Biochemist: The target is nicotinate-nucleotide adenylyltransferase, an enzyme of NAD biosynthesis, and the binder is a 65-residue minibinder.

Target sequence: MKKIGIFGGTFDPPHNGHLLMANEVLYQAGLDEIWFMPNQIPPHKQNEDYTDSFHRVEMLKLAIQSNPSFKLELVEMEREGPSYTFDTVSLLKQRYPNDQLFFIIGADMIEYLPKWYKLDELLNLIQFIGVKRPGFHVETPYPLLFADVPEFEVSSTMIRERFKSKKPTDYLIPDKVKKYVEENGLYES

Starting binder: MSEEDIREFYYLIEYFIRDVFNDLYGPISGSFSESVLDFLDSLSSDDPDIRESLEILREIIESAR

Modelled complex:
């Protein structure tokens, strides 16, 4: 039986903020593994300016390859159409019935949990881990775990803008991800 | 709201929560946010919970524009 934290996101690109957060959750919640689970592009995208899922997956592989506790989980990439968290978790429980699943969310998003598809049923399958920034306080009726993560104010949007304007990205993303972005001409326009 | 509209609406709630949580997309593209807002404007419901959720999603999108 493994304790597995599911870390969903777009990862466009993955960056050192993601890695820091994942490692802190791994340690503080006593997990065995963190699974990075890239999502599908929303159905409302119009056309040309999204990063192909192939590239997001490759960048994730490069970002996590040095940590044996970090794994890639492609279940949402393997399905057509929207992926609700409940449907994703239901499939993962089918595939890994002996593992304990935790789902990682920002603590500032906990108030929106009642709006998730089939939340009450989802809570029977997983436990949420709320990630808090220092000084952030959350009251919730839900039985959550919490992890305190050092602030690292880096976003994929900031990084994409730096590539577009040819500004430095060193220390914001893993070197292998930076090299991949440059070799494939990502984020240049 | 059709069943398809309901499904897409709840998917968008979860999608934006993941993006905001990760700071993966700070500002989102104007064309994408406009497309989502147009979809939301096309929805109507007598269900107070859905109306509240529509307002919440608009607020999340506005903060990301």
């Amino acid at each position: 039986m493994k304790k597995i934290g599911i870390f969903g996101g777009t990862f466009d690109p993955p960056h050192n903020g993601h890695l820091l957060m994942a490692n802190e959750v791994l340690y503080q919640a006593g997990l065995d593994e963190i699974w990075f689970m890239p999502n599908q592009i929303p159905p409302h995208k119009q056309n040309e300016d999204y990063t192909d899922s192939f590239h997001r997956v490759e960048m994730l592989k490069l970002a996590i390859q040095s940590n044996p506790s970090f794994k890639l989980e492609l279940v949402e990439m393997e399905r057509e159409g929207p992926s609700y968290t409940f449907d994703t978790v239901s499939l993962l429980k089918q595939r890994y019935p002996n593992d304990q699943l935790f789902f990682i969310i920002g603590a500032d998003m906990i108030e929106y949990l009642p709006k998730w598809y089939k939340l009450d049923e989802l809570l029977n399958l997983i436990q949420f881990i709320g990630v808090k920034r220092p000084g952030f306080h959350v009251e919730t009726p839900y039985p959550l775990l919490f992890a305190d993560v050092p602030e690292f104010e880096v976003s994929s949007t900031m990084i994409r803008e730096r590539f577009k304007s040819k500004k430095p990205t060193d220390y914001l993303i893993p070197d292998k991800v930076k090299k991949y972005v440059e070799e494939n001409g990502l984020y240049e326009s | 709201m059709s069943e398809e509209d309901i499904r897409e609406f709840y998917y968008l709630i979860e999608y934006f929560i993941r993006d905001v949580f990760n700071d993966l997309y700070g500002p989102i593209s104007g064309s994408f946010s406009e497309s989502v807002l147009d979809f939301l404007d096309s929805l109507s419901s007598d269900d107070p919970d859905i109306r509240e959720s529509l307002e919440i999603l608009r607020e999340i999108i506005e903060s990301a524009r």

What is the site like?

Structural biologist: It combines target strands around F7 and I105, a helical stretch including D108, M109 and Y112, and loops around P42, Y84 and S155. All structures and outcomes here are computed, with no affinity measured. Each variant is compared with the reference, the best design so far.

Biochemist: Are the binder mutations L to G at position 24, Y to K at 25 and S to R at 63 likely to strengthen binding?

Structural biologist: Yes, likely, and this becomes the reference. Y25 and S63 have no stable partners, whereas K25 and R63 form salt bridges with target D108, and R63 hydrogen-bonds to target Y112. Loop position 24 makes little contact either way. Complementing the acidic D108 plausibly helps, though no mutation is tested alone.

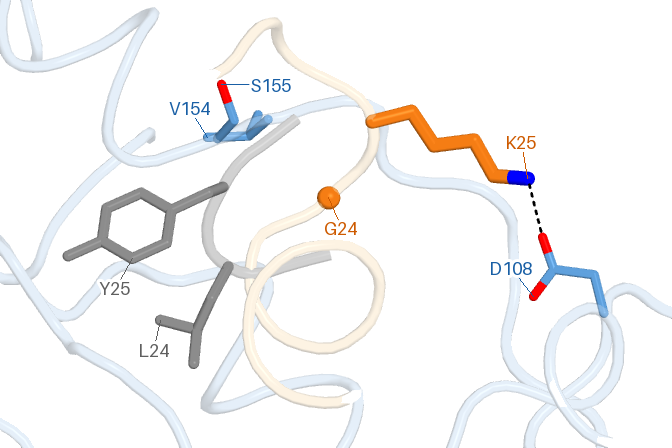
L to G at 24 and Y to K at 25 near target D108, V154 and S155, with the old binder overlaid on the new pose, old side chains gray, new ones orange and target residues blue. These views use one predicted model apiece and draw its polar contacts as dashes; the description keeps to bonds found in a majority of the models.

Biochemist: Do Y to I at position 10, Y to E at 15 and F to P at 21 reduce binding?

Structural biologist: Yes, predicted binding falls sharply, so we drop them. In the reference, Y10 grazes target Y84 and K115, Y15 rests on target P42, and F21 on target M109. The variant has no reliable pose. Proline may disrupt the first helix, and glutamate is a poor substitute for a packing ring, but I cannot separate the effects.

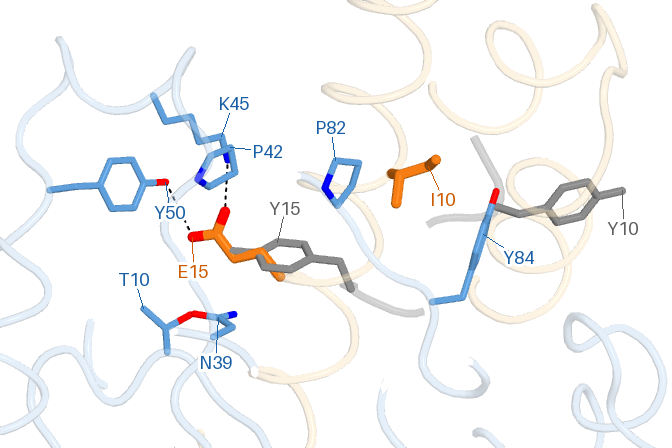
Y to E at 15 and Y to I at 10, with target P42, Y84 and nearby residues.

Biochemist: Should S to D at position 35 go into the affinity-maturation round?

Structural biologist: Optional; predicted binding seems unaffected, and the reference keeps serine. In the second helix, S35 hydrogen-bonds to the backbone of target H44, which D35 only brushes. Binder D19 gains a bond to the target T10 backbone, so the lost bond may be dispensable or offset.

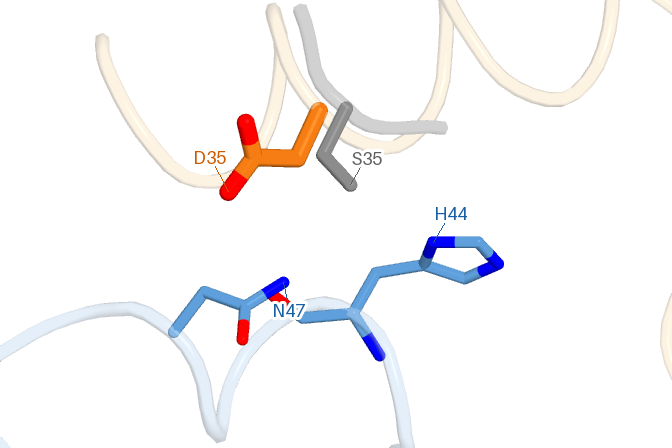
S to D at 35, beside target H44 and N47.

Biochemist: Is F to S at position 21 likely to strengthen binding?

Structural biologist: Yes, likely, and it joins the reference. Both side chains touch target M109, but with serine, binder E14 gains packing on target Y84, and binder K25 gains packing on target E153 and a backbone bond with target F152. Some third-helix contacts go. I infer that a small residue lets the first helix and following loop settle better.

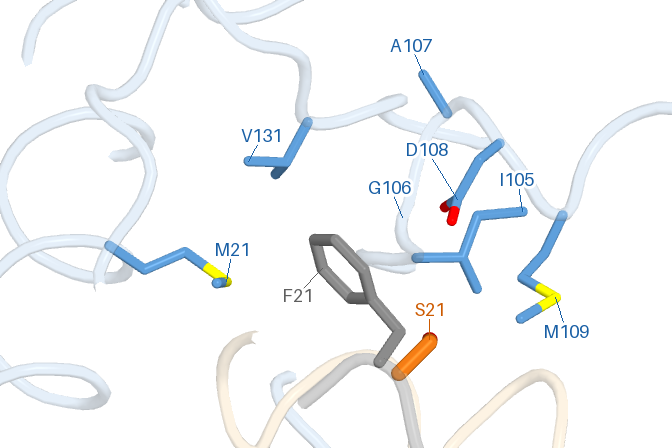
F to S at 21, among target residues including I105, G106 and M109.

Biochemist: Does I to M at position 60 reduce binding?

Structural biologist: No, binding is predicted to hold about level, and isoleucine stays. From the third helix, I60 contacts target M109 and Y112, while M60 keeps only Y112. Binder I56 picks up target K115, perhaps compensating.

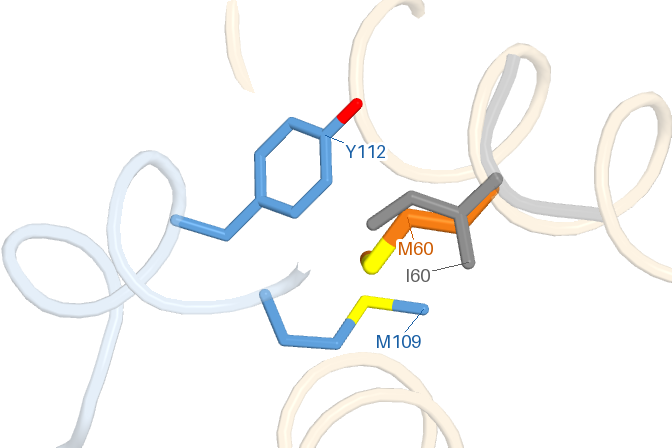
I to M at 60, beside target M109 and Y112.

Biochemist: Should S to D at position 53 go into the maturation round?

Structural biologist: Optional; it seems neutral in the prediction and is not carried forward. The hydrogen bond from S53 to target K115 becomes a salt bridge with packing, but binder E52 loses its own bridge to that lysine. One acid apparently just replaces another.

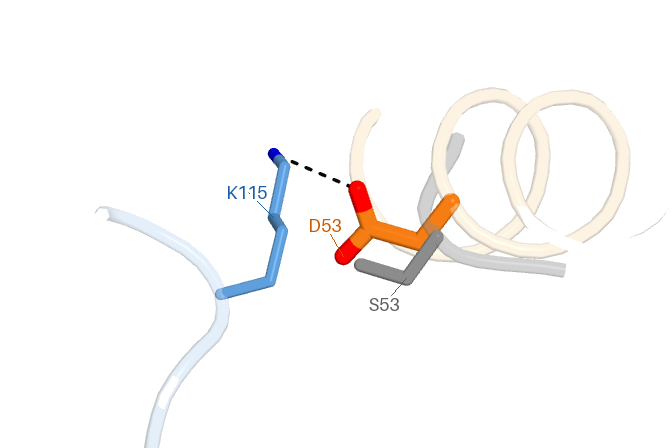
S to D at 53, beside target K115.

Biochemist: Are Y to F at position 15 and I to V at 60 likely to strengthen binding?

Structural biologist: No, they probably weaken it, so the reference stands. F15 keeps the packing on target P42 and adds target N39. V60 holds target Y112 but loses M109, as the neutral methionine did. The missing hydroxyl or the shorter side chain could matter, but the contacts don't settle it.

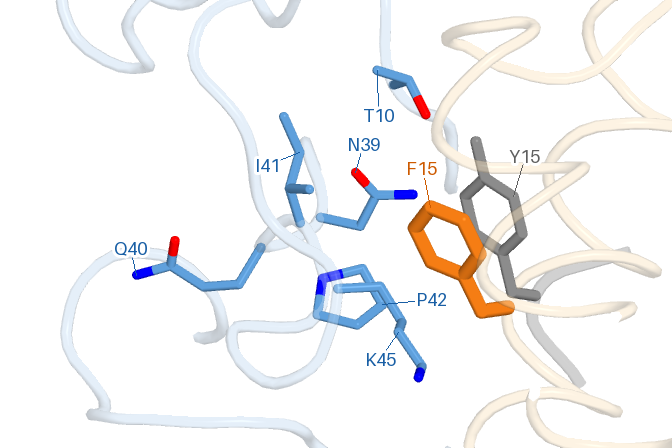
Y to F at 15, near target T10, N39 and P42.

Biochemist: Do R to N at position 7, I to K at 17 and R to N at 18 reduce binding?

Structural biologist: Yes, drastically in the prediction, and we discard them. No dependable pose remains. In the reference's first helix, R7 contacts target Y84, I17 nestles among target M109, Y112 and W116, and R18 forms a salt bridge with target E76 and a hydrogen bond with T85. Lysine would put charge in a hydrophobic patch, and asparagine lacks arginine's charge and reach. Either could contribute.

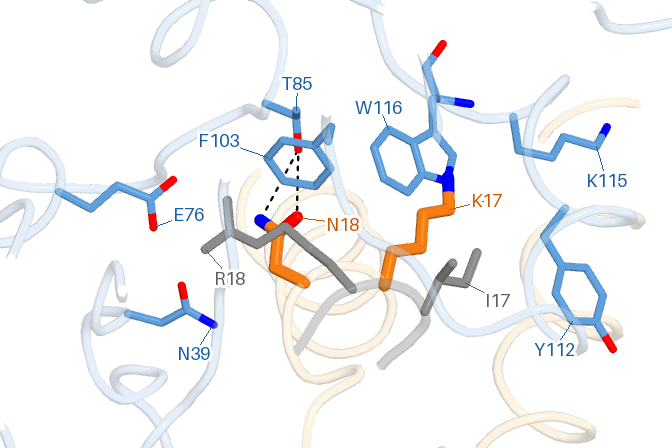
R to N at 18 and I to K at 17, with target residues including E76, T85, Y112 and W116.

Biochemist: Should Y to V at position 15, I to L at 17 and I to L at 60 go forward?

Structural biologist: No; they seem to undermine predicted binding. Both leucines keep the isoleucines' partners, but V15 leaves target P42 for N39. The pose shifts, and binder D19 loses its hydrogen bonds to target G9 and N39. The ring at 15 may help seat the helix, although the leucines' different shape could also matter.

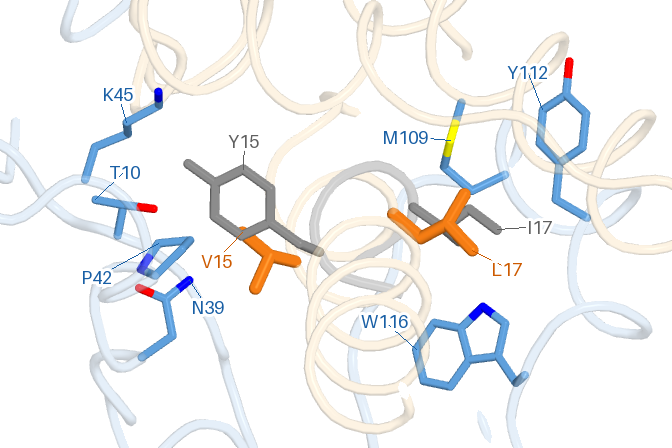
I to L at 17 and Y to V at 15, with target residues including N39, P42, M109 and W116.

Biochemist: Are I to L at position 28 and I to K at 56 likely to strengthen binding?

Structural biologist: No, they probably weaken it, and neither is kept. Loop position 28 only skims target T157 either way, and K56 lies against target Y112 as I56 does. However, binder K25 and P27 lose backbone bonds to target F152 and S155. That looser loop may be the cost, or lysine may suit the aromatic surface less well.

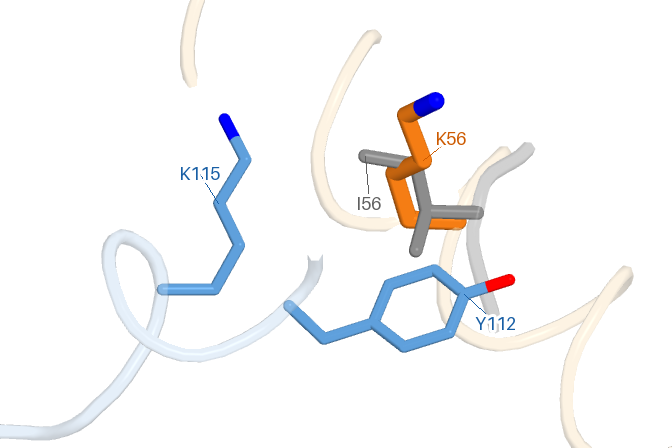
I to K at 56, beside target Y112 and K115.

Biochemist: Do Y to W at position 11, K to M at 25 and E to W at 59 reduce binding?

Structural biologist: Yes, they are predicted to reduce it, so the reference is unchanged. W11 retains packing on target P42, P82 and S83, moving its hydrogen bond from the Q40 backbone to that of S83. W59 leans on target Y112, which E59 hardly reaches. But M25 loses all of K25's steady contacts, including the salt bridge to target D108, a plausible cause.

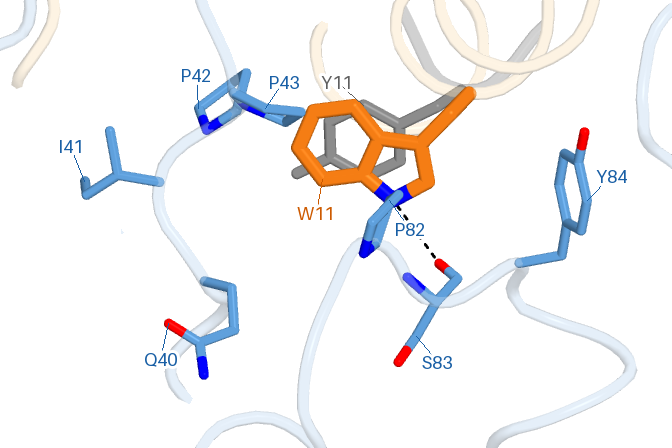
Y to W at 11, near target Q40, P42, P82 and S83.

Biochemist: Should D to N at position 19 and F to W at 32 go into the maturation round?

Structural biologist: No; the prediction suggests they undermine binding. D19 hydrogen-bonds to target G9 and N39, whereas N19 bonds to target T10. In the second helix, W32 contacts target P42 in place of H44 and K45. Binder R18 also loses packing on target F103 and W116. Lost charge or added bulk might be responsible.

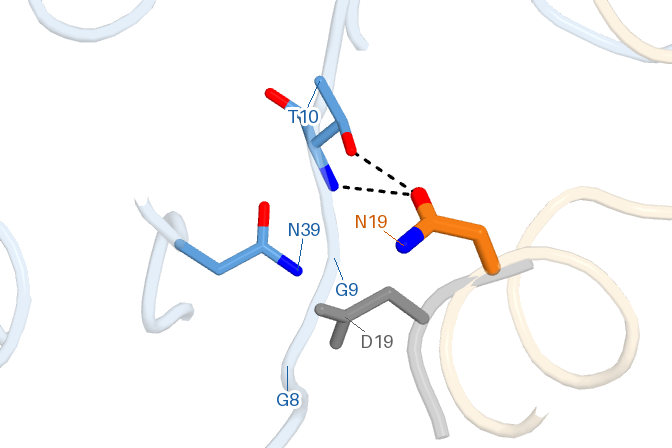
D to N at 19, with target G8, G9, T10 and N39.

Biochemist: Are I to V at position 17 and D to E at 19 likely to strengthen binding?

Structural biologist: Yes, likely, and both enter the reference. V17 keeps target M109, Y112 and W116 and adds I105, while binder V20 and S21 gain packing on target M109 and I105, respectively. E19 switches to target T10 just as N19 did, so that switch alone doesn't explain the gain. Closer seating of the helix or the retained charge might.

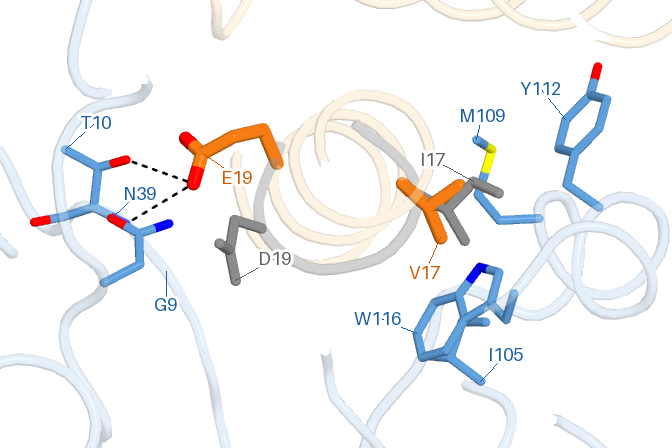
I to V at 17 and D to E at 19, with target residues including T10, I105, M109 and W116.

Biochemist: Do E to L at position 8, F to L at 9 and Y to M at 11 reduce binding?

Structural biologist: No, they are predicted to increase it, giving a new reference. L8 gives up E8's packing on target P43 and H44 and its hydrogen bond to H44. Position 9 has no stable partner either way. M11 loses the bond to target Q40 and lies against target P82 and Y84. Flexible methionine may suit those rings, but the contacts don't readily explain the gain.

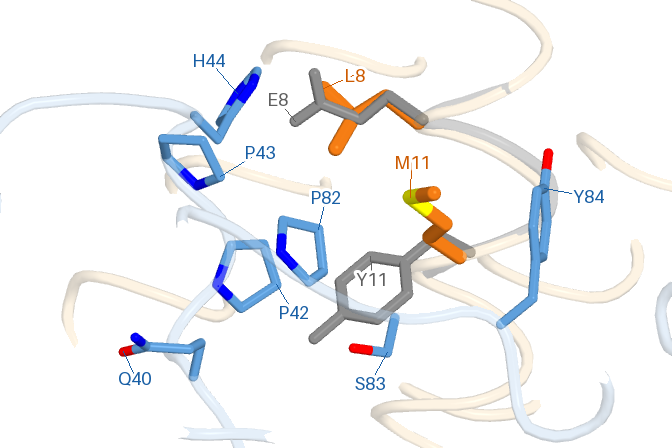
Y to M at 11 and E to L at 8, with target residues including P42, H44, P82 and Y84.

Biochemist: Should F to V at position 32, E to R at 52 and E to M at 59 go forward?

Structural biologist: Yes; they seem to boost predicted binding, and the reference takes all three. V32 keeps target P42 but sheds I41 and Y50. R52 loses the salt bridge to target K115, and M59 the hydrogen bond to target Y112. Elsewhere, binder L8 gains target P82, and binder E19 bonds to target N39. Any benefit may therefore be indirect.

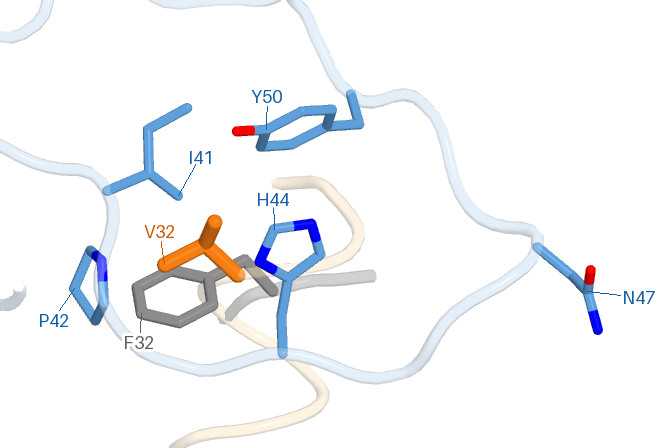
F to V at 32, near target I41, P42 and Y50.

Biochemist: Are R to L at position 7 and R to K at 63 likely to strengthen binding?

Structural biologist: No, they probably weaken it greatly, and both arginines stay. L7 still lies on target Y84 and adds a backbone bond to it. Position 63 only brushes target M109 and Y112 either way. Binder L8, K25 and P27 lose contacts with target P82, F152 and M158, respectively, but that hardly explains so large a drop.

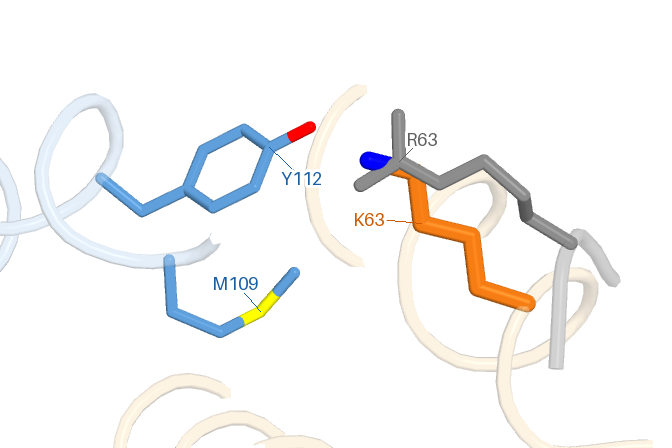
R to K at 63, beside target M109 and Y112.

Biochemist: Which design is best overall?

Structural biologist: The reference that took V32, R52 and M59. It is predicted to bind far better than the start, with a confidently modelled interface.

Final binder: MSEEDIRLLYMLIEYFVREVSNDGKGPISGSVSESVLDFLDSLSSDDPDIRRSLEILRMIIERAR

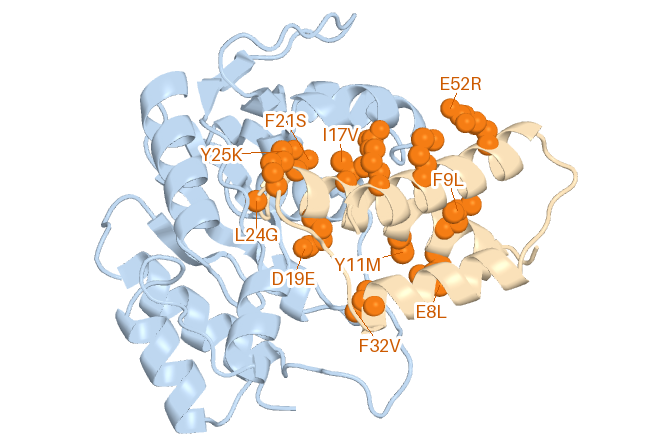
The final complex, with the target pale blue, the binder pale orange and side chains that differ from the start as orange spheres.

Biochemist: So what does this target want from a binder?

Structural biologist: The predictions favor a first helix that carries most of the interface. It has a compact hydrophobe at binder position 17 for target I105, M109 and W116, and a small residue at 21 beside target G106, the only gain traced to a single mutation. Binder M11 and Y15 cover target P82 and P42, respectively. The polar anchors are binder R18 to target E76, E19 to target T10 and N39, and the unvaried E14 to target T85 and Y117.

In the following loop, the predictions favor lysine at 25 for target D108, with backbone bonds to target F152 and S155. Hydrophobes at binder 56 and 60 cover target Y112.

Extra acid at 35 or 53 brings no predicted gain. The predictions argue against proline in the first helix, charge at 17 or 56, tryptophan at 32, and replacing Y15, R18, K25 or the pair R7 and R63, though each warning comes from mutations made in combination.